An aspartate lodged in a loop, close to leucines and aromatic side chains, marks this antibody's site on Maturase K.

Target sequence: MSLQELSRFDVLQSQFKVDDLGIPPEKQKILDRLFHFLYEYTDLLYLSFIREEVLVQYLQYHAKNHFRILSFSEVVKDLKFFIWFLKNKKEINCVIDLDFSLLHINLWKEL

Starting antibody Fv: VH: QVQLVQSGAEVKKPGASVKVSCKAFGYTFTDHGIHWVRQAPGQGLEWVGWINPRSGFTNYAQKFQGRVTMTRDTSISTAYMELSRLRSDDTAVYYCARRWLEGEALAIWGQGTMVTVSS VL: DIQMTQSPSSVSASVGDRVTIACRASESVGSALNWYQQRPGKAPQLLIYAASNLQSGVPSRFSGSGSGTDFTLTINSLQPEDFATYYCQQFSRYPWTFGGGTKLEIK

All structures and binding effects here are computational predictions, with no experimental measurement behind them. Antibody residues carry HC or LC for the heavy or light chain and are numbered sequentially along each chain; residues without a prefix belong to the target. Each variant is compared with the parent, the best design so far.

## LC A32->F

The starting design has no reliable pose, so the contacts of LC A32 in CDR-L1 are unknown. What does LC A32->F do?

The mutation is predicted to improve binding, and this variant becomes the parent. The new ring rests against F49 and R51. It probably offers their aromatic and guanidinium groups a broad surface that alanine cannot supply.

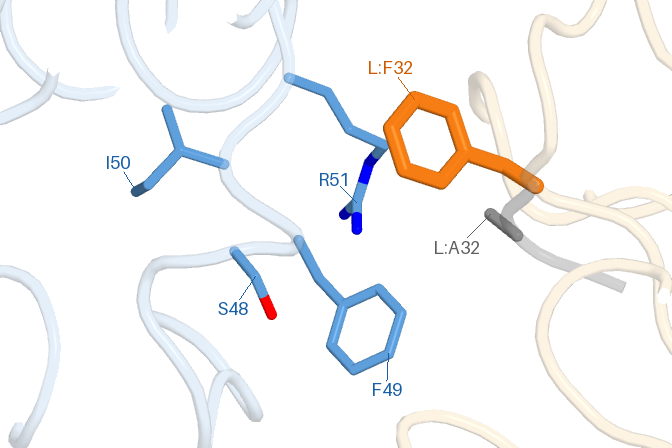
LC A32->F beside S48, F49, I50 and R51, with the old side chain gray, the new one orange and target residues blue. Dashes in these pictures mark polar contacts in a single prediction; some don't hold up in repeat predictions, and the text doesn't count them.

## HC L101->D

In CDR-H3, HC L101 hydrogen bonds to Y46 through its backbone. How does HC L101->D fare?

Predicted binding is far weaker, and the parent stays. The variant has no dependable pose. Aspartate has the same backbone groups, so the trouble may lie in bringing a charge near E5, L6 and L45.

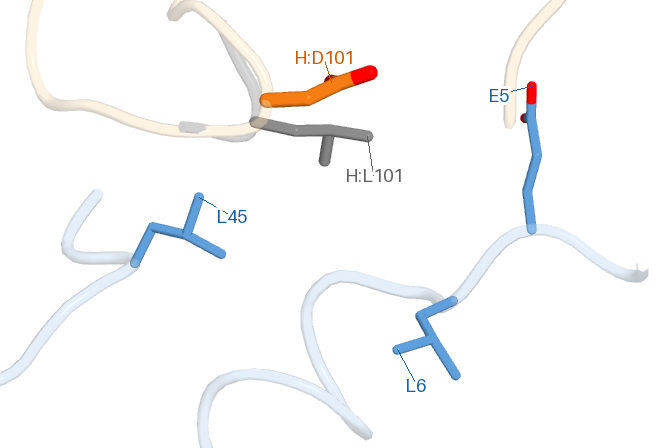
HC L101->D with target residues E5, L6 and L45.

## HC E104->W

HC E104, also in CDR-H3, lies against L44 and F49 and hydrogen bonds to the backbone of L45 and Y46. What follows from HC E104->W?

The variant is far inferior by the score and cannot be placed with confidence. Tryptophan lacks the carboxylate that accepts hydrogen bonds from the target loop, which likely costs the antibody an anchor.

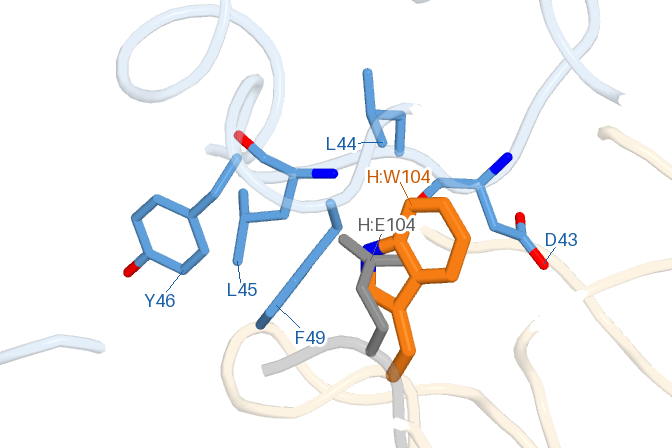
HC E104->W with D43, L44, L45, Y46 and F49.

## HC L101->G

What happens when HC L101->G removes the side chain from the residue whose backbone bonds to Y46?

This is predicted to impair binding, and no reliable pose emerges. The loss is smaller than with aspartate, suggesting that leucine's bulk helps seat the loop and that a negative charge adds its own penalty.

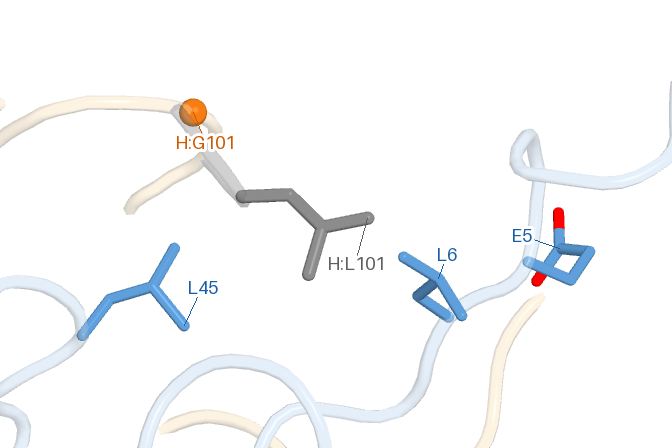
HC L101->G near E5, L6 and L45.

## HC G103->I

HC G103 in CDR-H3 only grazes Y46 and F49. What is the effect of HC G103->I?

Predicted binding becomes much weaker, with the pose left uncertain. A branched side chain may not fit here, or the loop may need a backbone shape that glycine adopts most easily.

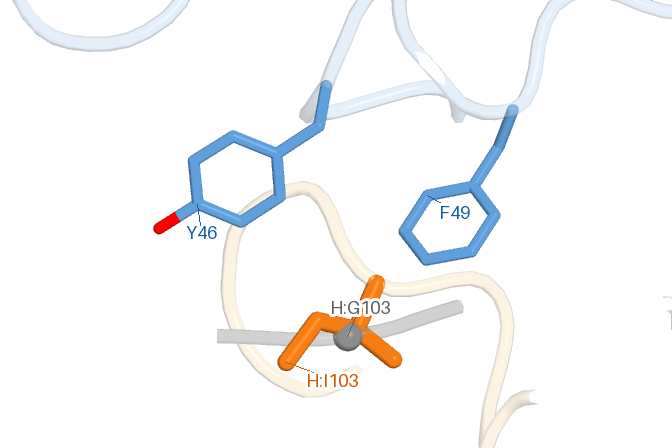
HC G103->I laid onto the parent's pose, with Y46 and F49.

## HC H35->M

HC H35 in CDR-H1 hydrogen bonds to D43, the loop aspartate. How does HC H35->M compare?

By the score it is far inferior, and its placement is unresolved. Methionine cannot donate a hydrogen bond as histidine does, so D43 probably loses a polar partner.

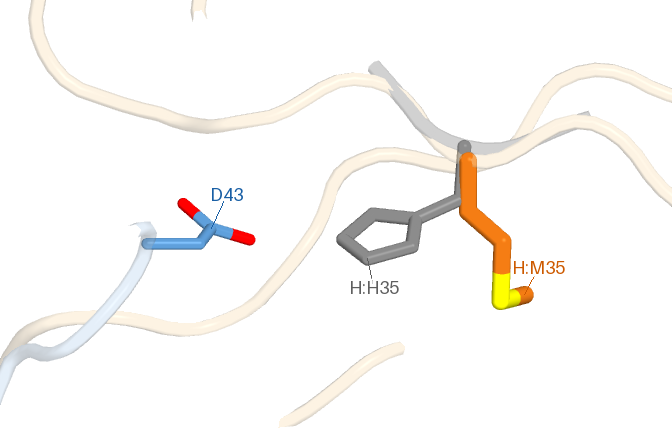
HC H35->M superimposed on the parent's pose, beside D43.

## HC G33->R

HC G33, in the same CDR, bonds to D43 through its backbone. What comes of HC G33->R?

The mutation is predicted to impair binding severely, and it yields no trustworthy pose. Although arginine complements the charge of D43, such a close backbone approach likely leaves no room for it.

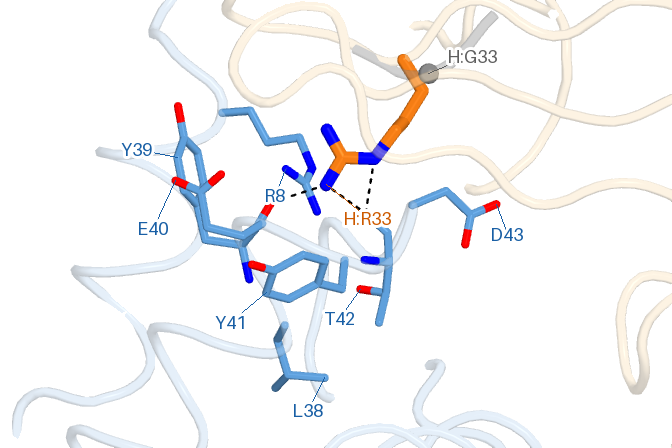
HC G33->R with R8 and the stretch from L38 to D43.

## HC W100->G

HC W100 in CDR-H3 makes only glancing contact with L45. What does HC W100->G change?

Predicted binding is far stronger, making this variant the new parent. Glycine also just brushes L45, and the differences appear elsewhere. HC D31 gains backbone-mediated hydrogen bonds with R8, and HC N52 gains one to the backbone of Y39. HC R99 no longer sits close to the like-charged R8, while the salt bridges from HC R54 to E40 and HC R99 to D43 disappear. Removing a bulky ring that contributes little contact may let the heavy chain settle more favorably.

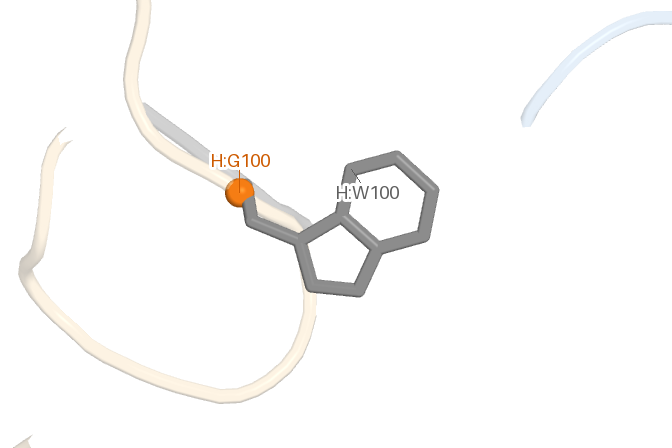
HC W100->G, with no target residue close enough to be drawn.

## LC F32->P

LC F32 presses against F49 and R51. Where does LC F32->P lead?

The variant is inferior by the score, so phenylalanine stays. Proline scarcely reaches R51, the backbone bond from LC F91 to R51 is lost, and LC R93 leaves E53, although the salt bridges to E40 and D43 return. Like alanine, proline seems too small to cover this patch.

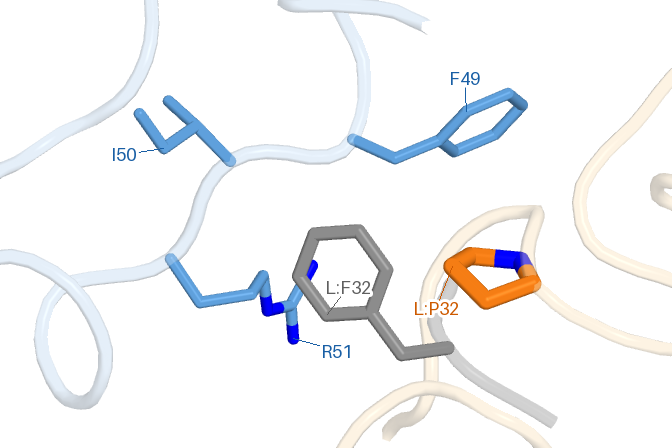
LC F32->P beside F49, I50 and R51.

## HC G103->Q

HC G103 still sits at the edge of Y46 and F49. What does a flexible polar side chain do in HC G103->Q?

It is predicted to impair binding greatly. Glutamine makes the same faint contacts, while HC D31 loses hydrogen bonds to R8 and Y39 and HC H32 comes away from R8. HC R54 regains E40. Together with the isoleucine result, this suggests that a side chain here disturbs how the heavy chain sits.

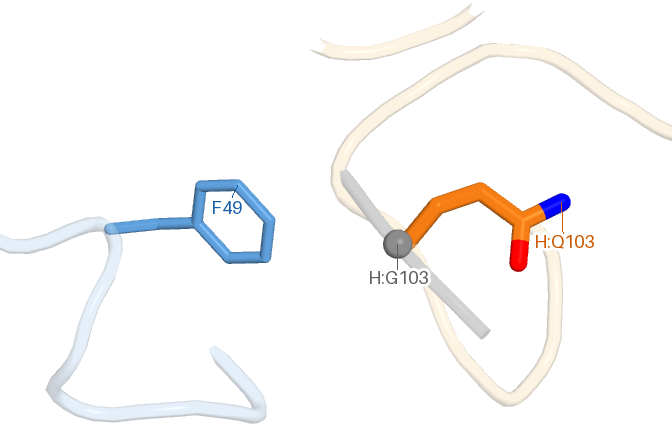
HC G103->Q next to F49.

## HC E104->L

HC E104 combines packing against L44 and F49 with bonds to the backbone of L45 and Y46. How does HC E104->L turn out?

Predicted binding is much weaker. Leucine touches D43 and L44 but makes neither hydrogen bond, and CDR-H1 loses contacts with R8 and Y39. HC R99 bridges to D43 but also nears R8, and LC Y94 meets Q57. Nonpolar packing apparently cannot replace the carboxylate's hold on the backbone.

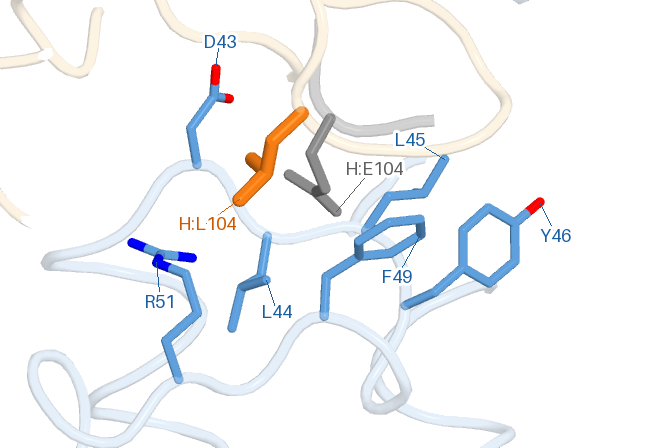
HC E104->L among D43, L44, L45, Y46, F49 and R51.

## HC L101->D beside HC G100

In the current parent, HC L101 contacts E5 as well as bonding to Y46. What does HC L101->D do in this setting?

The variant is again far inferior by the score. Aspartate only skims L45 and Y46, the bond to Y46 is gone, and CDR-H1 loses contacts with R8 and Y39. The bridges to E40 and D43 return, with HC R99 close to R8. Repulsion from E5 plausibly displaces the loop.

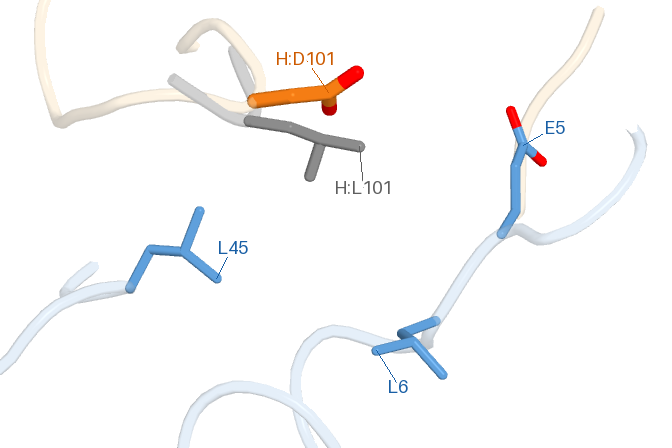
HC L101->D alongside E5, L6 and L45.

## HC E104->Y

HC E104->Y puts a ring with a hydroxyl where glutamate meets L44, F49 and the backbone of L45 and Y46. What is the result?

Far weaker binding is predicted, with no convincing pose. Tyrosine, leucine and tryptophan all lack the carboxylate, which points to that group as what the target loop needs.

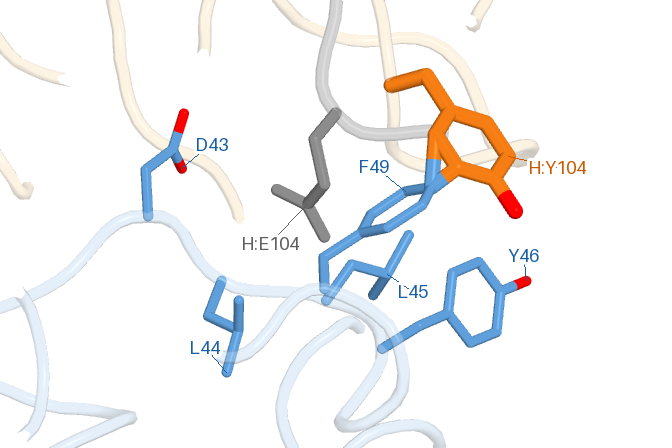
HC E104->Y with D43, L44, L45, Y46 and F49.

## LC R93->K

LC R93 in CDR-L3 lies against E53, on a target helix. Does LC R93->K make a difference?

Predicted binding is about the same, and the parent is kept. Lysine maintains the E53 contact, and LC Y49 picks up one with F49. Either long, positive side chain appears to suit this acidic neighbor.

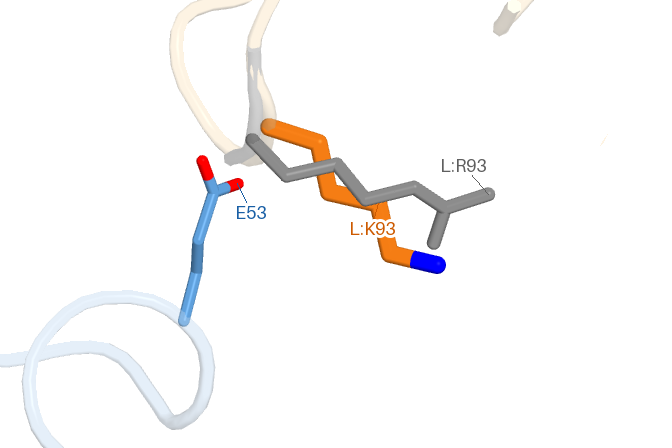
LC R93->K beside E53.

## LC R93->F

What if LC R93->F sets an aromatic ring where arginine meets E53?

The mutation is predicted to impair binding. Phenylalanine still touches E53, but the backbone of LC S92 loses its hydrogen bond to R51. A nonpolar ring is probably a poorer match for glutamate and may shift CDR-L3.

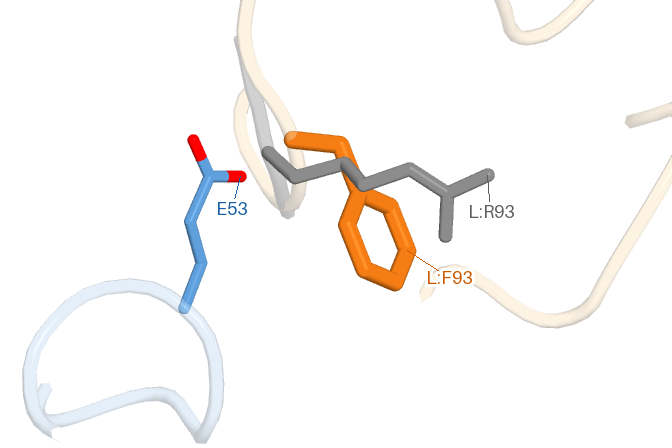
LC R93->F next to E53.

## HC Y27->K

HC Y27 in CDR-H1 has only marginal contact with E5. How does HC Y27->K perform?

It is inferior by the score. Lysine's contact with E5 is just as slight, and HC R98 loses its salt bridge to E5 while HC R54 gains one to E40. The tyrosine may support the arrangement around HC R98, though its own target contact explains little.

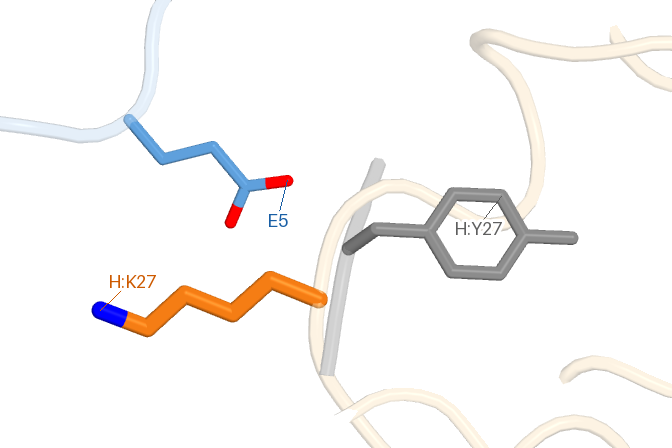
HC Y27->K near E5.

## LC R93->E

LC R93->E reverses the charge that rests against E53. What does this do?

Predicted binding is weaker. Glutamate stays in contact with E53, and HC R54 gains its bridge to E40. Like-charge repulsion is a likely cost, consistent with lysine being the only tested replacement that matches arginine.

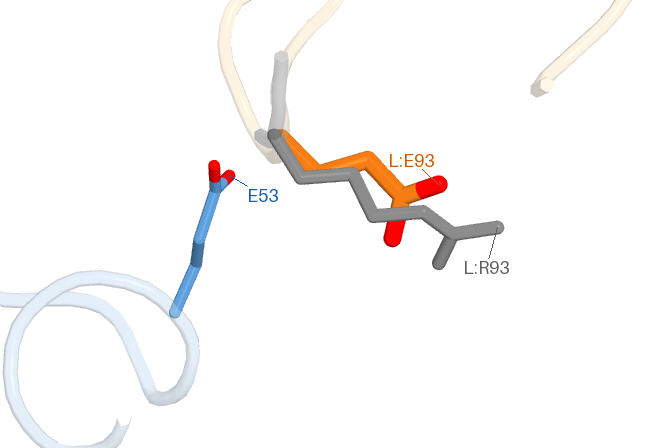
LC R93->E with E53.

## HC N52->S

HC N52 in CDR-H2 hydrogen bonds to the backbone of Y39, E40 and T42 and leans on E40. What is the effect of HC N52->S?

The variant is superior by the score and becomes the parent. Serine keeps only the bond to the E40 backbone, so the contacts do not explain the gain. A smaller polar group may simply fit with less strain.

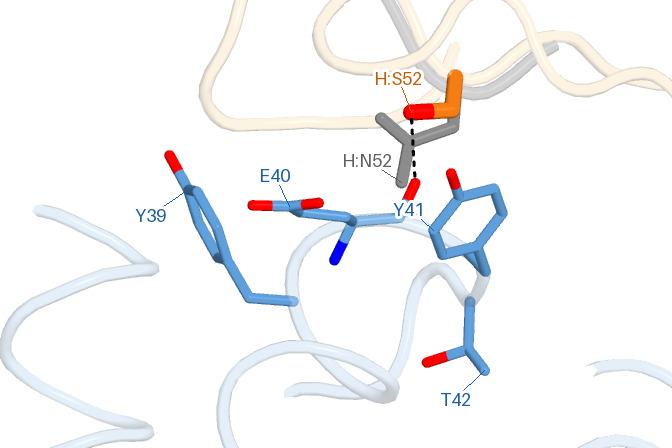
HC N52->S with Y39, E40, Y41 and T42.

## What the target wants

The best design overall carries LC A32->F, HC W100->G and HC N52->S. Its predicted binding is far stronger than that of the start, and its interface is modelled with confidence.

Final sequence: VH: QVQLVQSGAEVKKPGASVKVSCKAFGYTFTDHGIHWVRQAPGQGLEWVGWISPRSGFTNYAQKFQGRVTMTRDTSISTAYMELSRLRSDDTAVYYCARRGLEGEALAIWGQGTMVTVSS VL: DIQMTQSPSSVSASVGDRVTIACRASESVGSFLNWYQQRPGKAPQLLIYAASNLQSGVPSRFSGSGSGTDFTLTINSLQPEDFATYYCQQFSRYPWTFGGGTKLEIK

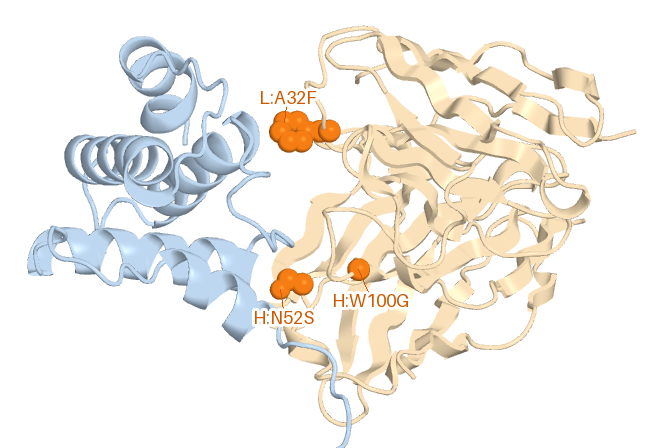
The final complex, with the target pale blue, the antibody pale orange and side chains that differ from the start as orange spheres.

The predictions favor a close polar fit to the loop from D43 to Y46. The backbone of HC G33 and the side chain of HC H35 bond to D43, while the carboxylate of HC E104 holds the L45 backbone. HC L101 bonds to Y46 and lays its nonpolar side chain against E5 and L6. Glycine is favored at HC 100 and HC 103, apparently to give CDR-H3 room.

Around this core, the favored design has an aromatic ring at LC 32 against F49 and R51, a positive side chain at LC 93 beside E53, and a small polar one at HC 52 by the E40 backbone. It keeps HC Y27, the bridge from HC R98 to E5, and the contacts of HC D31 with R8 and Y39.

The predictions argue against bulk at HC 33, HC 100 or HC 103, against acids at HC 101 or LC 93, and against trading the hydrogen bonds of HC H35 or HC E104 for hydrophobic surface. They also give no reason to pursue salt bridges for their own sake, since those to E40 and D43 recur in variants with weaker predicted binding.